Antibody Fv edits against a Vibrio MazG domain

The chemical problem was to cover a surface that mixed charged, polar and nonpolar groups, where a short loop carrying an aspartate joined two helices. The target was a Vibrio protein containing the putative catalytic core domain of the NTP pyrophosphohydrolase MazG. All structures and binding effects here were model predictions, not experimental findings.

Target sequence: MLETMKLAQAKKLGTQGFTRTLDFDLAKLVEEVGELAIEVQINQGRLPQSKGGDDGIVGEAVDVVNVALDIAFLAMAQTGDLTVEQMAETLRHISARKLARWEKKVSLLESNNN

Starting Fv: VH: QVQLQESGPGLVKPSETLSLTCTVSGFSVRYSNLHWVRQAPGKGLEWLGVIIAAEYEVYNTPFTSRLTISVDTSKNQFSLKLSSVTAADTAVYYCARGINPALGHWGQGTLVTVSS VL: EIVLTQSPDFQSVTPKEKVTITCRASQSVSNYLHWYQQKPDQSPKLLIKHANQLVSGIPSRFSGSGSGTDFTLTINSLEAEDAATYYCQQSQSLLRTFGQGTKLEIK

Backbone model:
């Protein structure tokens, strides 16, 4: 998380007169999810390997994660009052809380299944 | 136009819970960093805490056991609860928005007196 | 916790003189140091952001300098309306802190 936030801030991920926006990143996220879906279909034998890119399921999933983290960076950077370290710390705490909720749900399902 | 307005009881009894609401307009509490600051009569500013992105609360060390900051996104409000109050909690309470940089937008403040 | 210590606590000053207020941090805050003015019975008002950036609408007689641990607010020609209490505040930590304040009065 911190390394992605540092890269996002350092690059300013607008390229040479372009400023990336939440709308641009959302479109990029949809693109990466589409590429992940192609790799999943190849793995399930529904598409030929020639439809895939250089990455497999794992690589495309990482691309989705990195774009999603850039969306979180753009949303937090709008206020301008957080350092990159503070943004990363915020994301770690939110992730930990969401994982704790997920673990609780899994435990309840396991209890119900005997 | 950005506005913040504190509201709540001006008088609270010792040992009870102080509860304040900040009603905001011109921005969303969901995507903001929202602070509470207080000032005892004749004293300096004391930062109480922040809620970040409606999800992550950070409290000043003396208040970690007594203070809760929360958000109601449906009403575009955020609130403060301070439990087990004493006369030392008598102060003017301010809500403020963290926006490029620091605390760029402030409410008017509301005096809360802790007295029998 | 980052402690901010202001100097002086109180100063009585003559109009049109130069006033200097200092803020010392217990550890580096880089340039994440901000200055506020508070007049009696009013909310604090942001004057200077990021150590030296004057906020829009603030008179140019106000300026800020410093980085790391040592910061200065300067009023180059004091006016009667500048009688107020001044606070520094750091945002280097998620746990924000204020200095204890410096009260300026007019002689």

Binder residues are marked HC (heavy chain) or LC (light chain), and unmarked residues are the target's. Numbering is sequential along each chain. At the start, HC Asn33, HC Asn100 and LC Arg96 met the target around Thr79 and Asp81. HC CDR2 lay along the following helix out to Arg97, while the light chain covered Thr83, Gln86 and Glu89.

Mutant 1. The binder was changed by HC Y56M and HC E57L. HC Tyr56 had hydrogen-bonded to Glu89 and rested against Thr90 and His93, while HC Glu57 grazed Arg97. What followed was a predicted impairment of binding, so the starting Fv remained the working design. The complex could not be modelled reliably, which left the cause open.

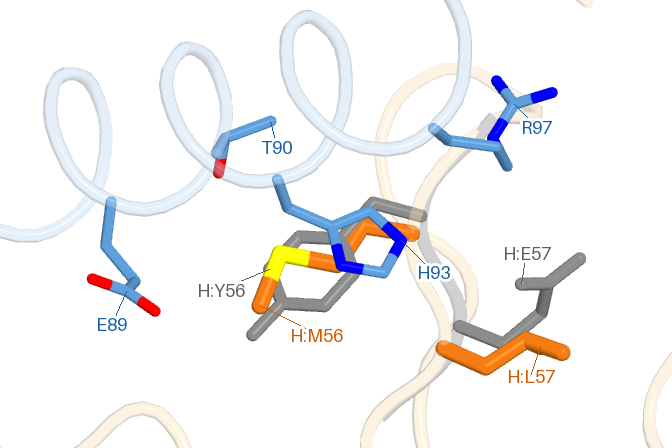
HC Y56M and HC E57L are shown with Glu89, Thr90, His93 and Arg97, with old side chains gray, new ones orange and target residues blue. In every panel, a dashed line is a polar contact in that particular model; only those that persist from model to model count as bonds in the text.

Mutant 2. HC A53L was paired with LC Q92E. HC Ala53 had made no consistent contact, and LC Gln92 shared a backbone hydrogen bond with Gln86. The mutant's predicted affinity increased, and both edits entered the working design. HC Leu53 now lay against Met76 and LC Glu92 kept the backbone bond, although HC Ile52 eased off Leu82. Leucine plausibly buried methionine surface beyond alanine's reach, but neither edit was tested alone.

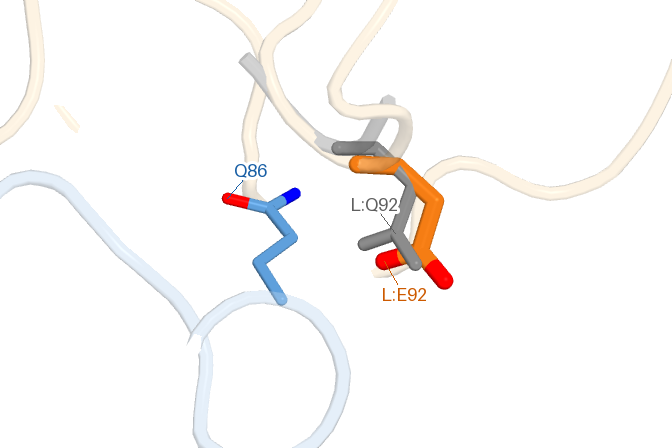
LC Q92E is shown beside the target's Gln86.

Mutant 3. HC Y56F removed the hydroxyl from a tyrosine touching Glu89, Thr90 and His93, and HC G98D replaced a glycine skimming Thr79 and Asp81. With these edits, the Fv was predicted to be a far looser partner, and both were dropped. No dependable structure emerged. An added carboxylate near Asp81 or loss of the hydrogen bond to Glu89 could have contributed.

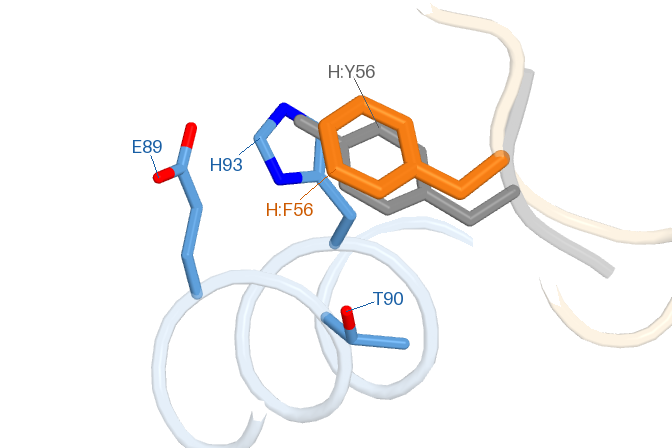
HC Y56F is shown with Glu89, Thr90 and His93.

Mutant 4. HC G98Y changed the same glycine near Thr79 and Asp81, and LC E92N changed the backbone partner of Gln86. In the prediction, this mutant underperformed the working design and was set aside. HC Tyr98 pressed against Asp81 and LC Asn92 kept its bond, but HC Asn100 lost its main-chain hydrogen bond with Thr79. A ring in place of glycine may have distorted HC CDR3.

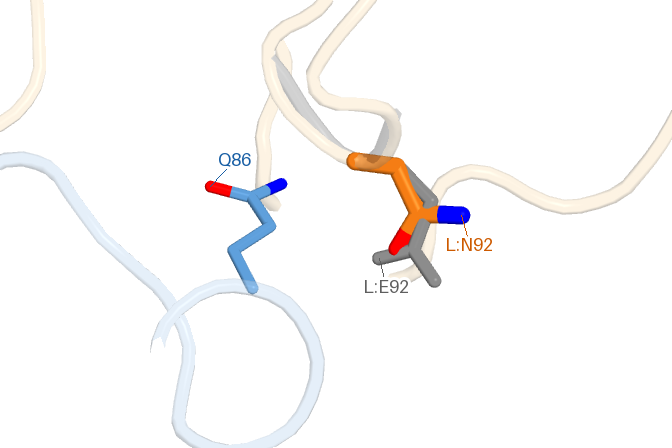
LC E92N is shown beside Gln86.

Mutant 5. HC I52Y, HC P101E, LC Y32N and LC L94F came together. HC Ile52 had brushed Leu82 and Thr90, and HC Pro101 had brushed Gly80 and Asp81. LC Tyr32 lay against Thr83, and LC Leu94 against Gln86 and Glu89. The prediction was that the set greatly weakened binding, and none of it was kept. Without a trustworthy complex, no single edit could be blamed.

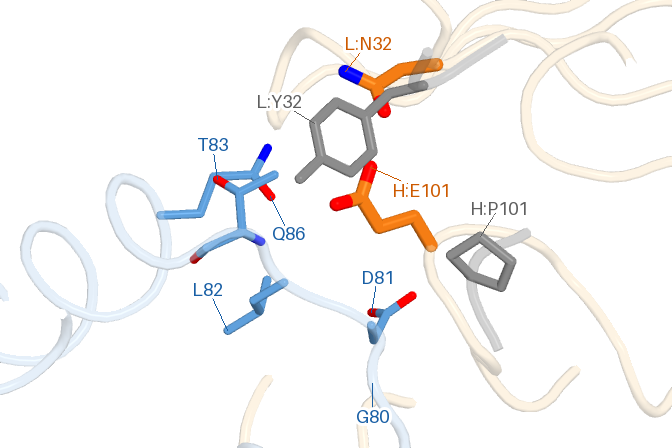
HC P101E and LC Y32N are shown with Gly80, Asp81, Leu82, Thr83 and Gln86.

Mutant 6. The binder was changed by HC N33K alone, replacing an asparagine hydrogen-bonded to Thr79 and Asp81. A large impairment of predicted binding followed, and the asparagine stayed. The mutant's placement on the target was uncertain. Although lysine complements aspartate in charge, this position probably needed the short reach and hydrogen-bonding geometry of the amide.

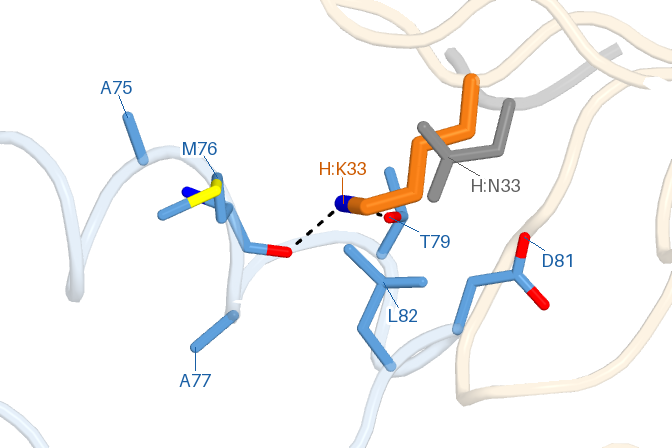
HC N33K is shown with Ala75, Met76, Ala77, Thr79, Asp81 and Leu82.

Mutant 7. HC P101L replaced the proline that lightly touched Gly80 and Asp81. The mutant's computed affinity increased, and it became the working design. HC Leu101 made a backbone hydrogen bond to Asp81 and nestled against Asp81, Leu82 and Thr83. HC Ile99 gained a backbone bond to Asp81, and HC Ile52 returned to Leu82. In exchange, HC Asn33 and HC Asn100 lost their bonds to Thr79, and LC Arg96 its bond to the Asp81 backbone. Leucine likely helped by supplying both nonpolar reach and the backbone NH that proline lacks.

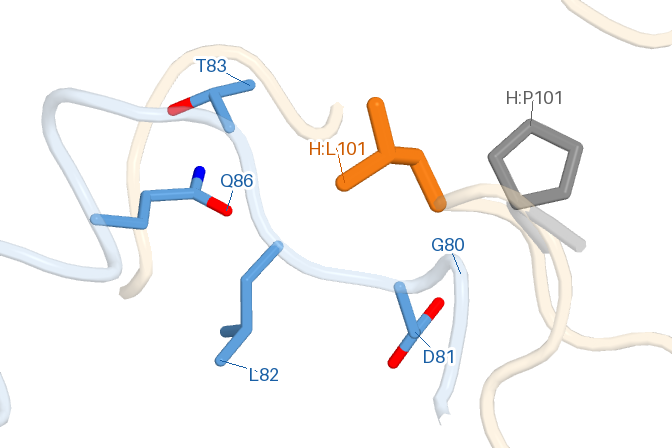
HC P101L is shown with Gly80, Asp81, Leu82, Thr83 and Gln86.

Mutant 8. LC L94D replaced the leucine resting on Gln86 and Glu89. With this edit, the Fv was modelled as a much looser partner, so the leucine was retained. LC Asp94 hardly reached either residue, and LC Glu92 lost its bond to Gln86, though HC Leu53 picked up Thr79. Aspartate probably gave up useful packing while bringing negative charge toward Glu89.

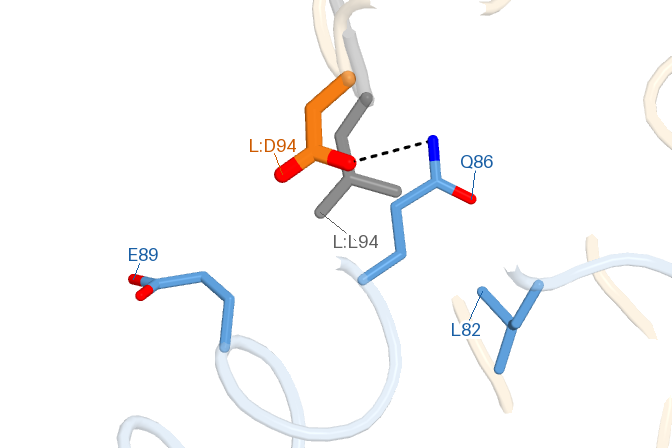
LC L94D is shown with Leu82, Gln86 and Glu89.

Mutant 9. HC N100Y changed a residue whose main chain was by then hydrogen-bonded to that of Gly80. The mutant roughly matched the working design in predicted binding and was not adopted. HC Tyr100 kept the same bond, and HC Leu53 gained contact with Thr79. A contact made through the backbone apparently tolerated a very different side chain.

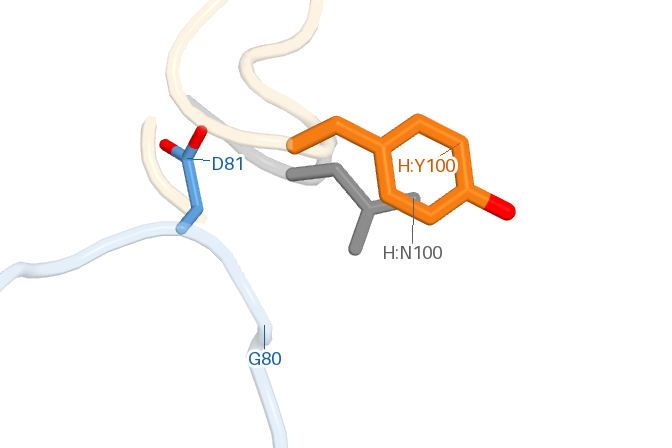
HC N100Y is shown with Gly80 and Asp81.

Mutant 10. HC Y56E replaced the tyrosine on Glu89, Thr90 and His93, and LC S93N replaced a serine grazing Gln86. The pair was predicted to weaken binding and was discarded. HC Glu56 lay along Thr90, His93 and Ile94 and formed a salt bridge with Arg97, but HC Glu55 lost its own Arg97 bridge and Ile94 contact. HC Ile52 reached Thr90, and LC Arg96 bonded to Gln86 and the Asp81 backbone. The new bridge seemed merely to replace an old one, perhaps at the cost of partly burying a charge.

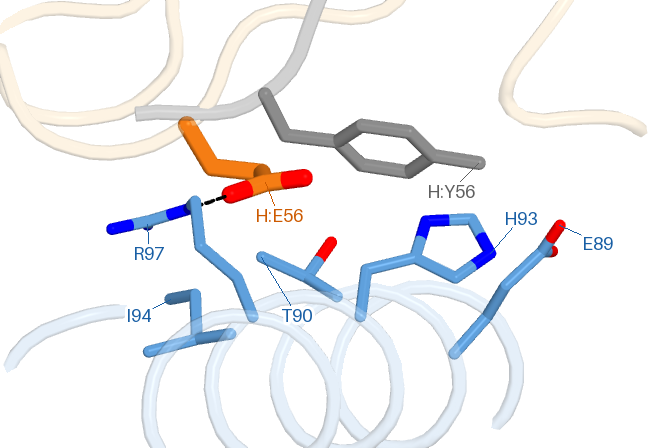
HC Y56E is shown with Glu89, Thr90, His93, Ile94 and Arg97.

Mutant 11. The binder was changed by HC L101D and LC R96L. HC Leu101 had covered Asp81, Leu82 and Thr83, while LC Arg96 only skimmed Asp81 and Gln86. Predicted binding was severely impaired, and neither edit was kept. HC Asp101 retained the backbone bond but put its charge close to Asp81, and LC Leu96 made no lasting contact. HC Asn33 let go of Asp81, and LC Glu92 lost its Gln86 bond. Adding an acid while removing a nearby base likely made the surface repel Asp81.

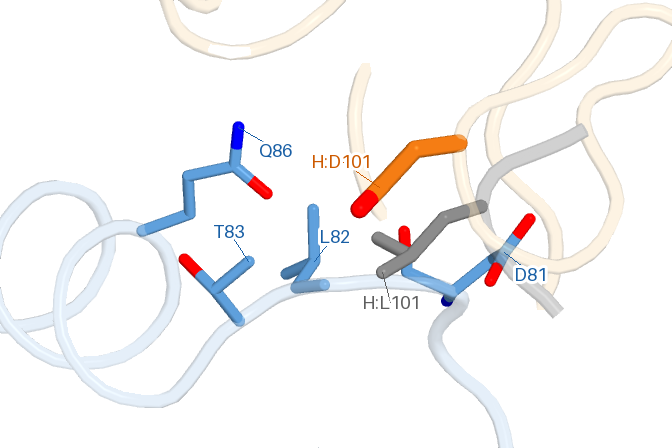
HC L101D is shown with Asp81, Leu82, Thr83 and Gln86.

Mutant 12. HC S32A and HC E57Q altered two residues with no persistent target contact. The mutant's predicted affinity was essentially maintained, and the working design stayed as it was. Neither new side chain engaged the target, which probably explained the indifference, although HC Leu53 again reached Thr79.

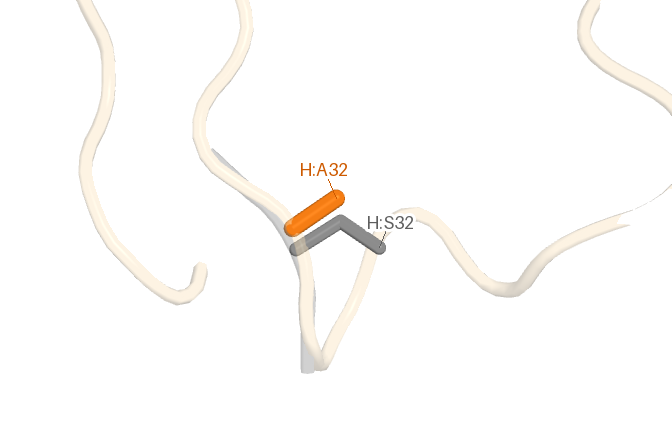
HC S32A is shown with no target residue near enough to draw.

Mutant 13. HC G98K replaced the glycine at the edge of Asp81, and HC L101D the leucine covering Asp81, Leu82 and Thr83. With both installed, the Fv was expected to be a far looser partner, and they were dropped. No reliable binding geometry was found. Repulsion between HC Asp101 and Asp81 may have recurred, and lysine may have been too large for the glycine's place.

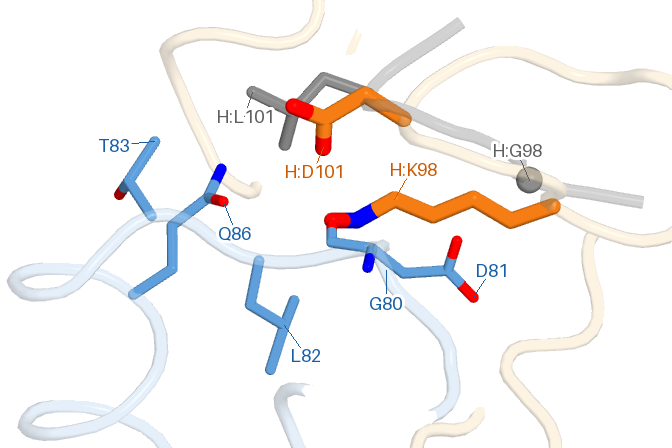
HC G98K and HC L101D are shown with Gly80, Asp81, Leu82, Thr83 and Gln86.

Mutant 14. HC L101I swapped that same leucine for its isomer, and LC E92D shortened the backbone partner of Gln86. The mutant fell short of the working design in computed binding and was not kept. Both backbone bonds survived, but HC Ile101 lay against Asp81 only, giving up Leu82 and Thr83. Branching nearer the backbone probably suited this surface less well, though the light-chain edit may have contributed.

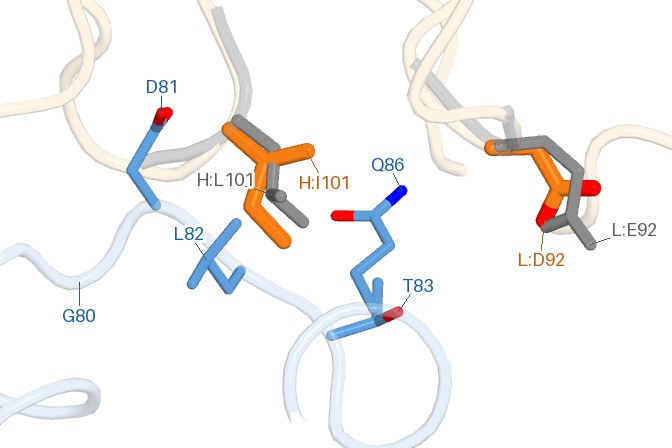
HC L101I and LC E92D are shown with Gly80, Asp81, Leu82, Thr83 and Gln86.

Mutant 15. HC H35K, HC Y56L, HC N100Y and HC L103F were combined. HC His35 and HC Leu103 had made no stable contact, HC Tyr56 touched Glu89, Thr90 and His93, and HC Asn100 bonded to the Gly80 backbone. The prediction was that the set strengthened binding, and all four edits joined the working design. HC Lys35 formed a salt bridge with Asp81, and HC Leu56 lay along Thr90, His93 and Ile94. HC Tyr100 kept the backbone bond, and HC Phe103 stayed off the target. HC Asn33 and HC Leu53 closed on Thr79, and HC Ile52 on Thr90, while HC Glu55 lost its Ile94 contact and Arg97 bridge, and HC Ile99 its Asp81 bond. The new charge pair and nonpolar packing were plausible causes, but their shares could not be separated.

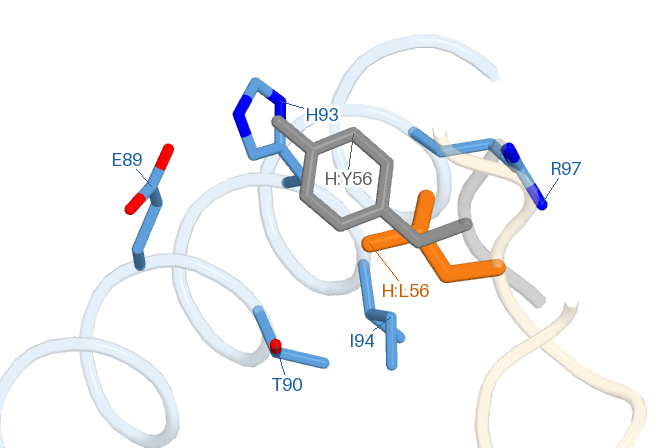
HC Y56L is shown with Glu89, Thr90, His93, Ile94 and Arg97.

Mutant 16. The binder was changed by HC I99E, LC Y32Q, LC E92Q and LC R96Y. HC Ile99 had grazed Thr79 through Asp81, LC Tyr32 rested on Thr83, and LC Glu92 bonded to Gln86. LC Arg96 by then had a salt bridge with Asp81 and hydrogen bonds to its backbone and to Gln86. Modelled binding was impaired, and the edits were dropped. LC Tyr96 and LC Gln32 scarcely reached the target, while LC Gln92 kept its bond. HC Glu99 and HC Leu101 gained backbone bonds to Asp81, the latter giving up its bond with Gly80. Losing the arginine while adding an acid near Asp81 likely contributed.

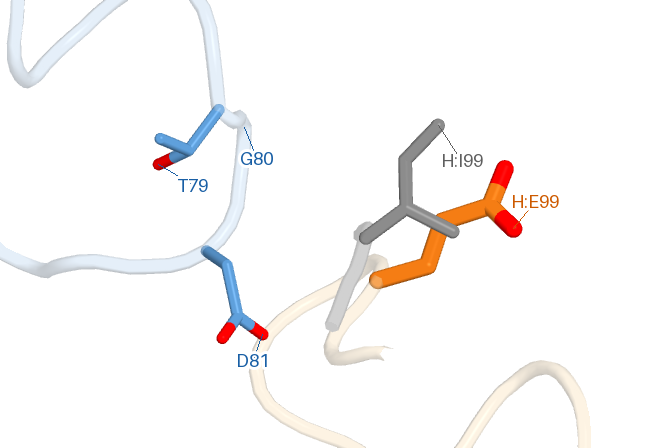
HC I99E is shown with Thr79, Gly80 and Asp81.

The best design overall was mutant 15, carrying HC H35K, HC A53L, HC Y56L, HC N100Y, HC P101L, HC L103F and LC Q92E. It was predicted to bind far better than the starting Fv, with moderate confidence in the modelled interface.

Final Fv: VH: QVQLQESGPGLVKPSETLSLTCTVSGFSVRYSNLKWVRQAPGKGLEWLGVIILAELEVYNTPFTSRLTISVDTSKNQFSLKLSSVTAADTAVYYCARGIYLAFGHWGQGTLVTVSS VL: EIVLTQSPDFQSVTPKEKVTITCRASQSVSNYLHWYQQKPDQSPKLLIKHANQLVSGIPSRFSGSGSGTDFTLTINSLEAEDAATYYCQQSESLLRTFGQGTKLEIK

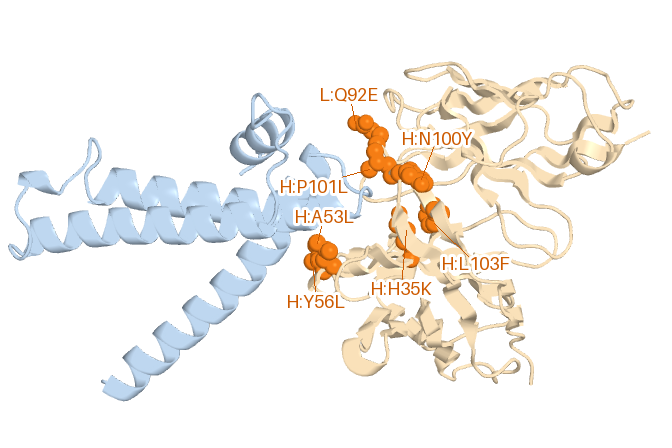
The final complex is shown with the target pale blue, the binder pale orange and side chains that differ from the start as orange spheres.

The predictions favored a binder that surrounded Asp81 with complementary groups: a short amide at HC 33 and positive side chains at HC 35 and LC 96, although neither charge was tested alone. They favored leucine at HC 101 across Asp81, Leu82 and Thr83, and at LC 94 against Gln86 and Glu89, both supported by single edits. The preferred design also placed aliphatic side chains at HC 52, HC 53 and HC 56 against the flanking helices, with LC Tyr32 on Thr83 and HC Glu57 paired with Arg97. HC 100 and LC 92 contributed backbone hydrogen bonds. The predictions argued against acids at HC 101 or LC 94 and against lysine at HC 33, and every mutant that replaced HC Gly98 fared worse, though always alongside another edit.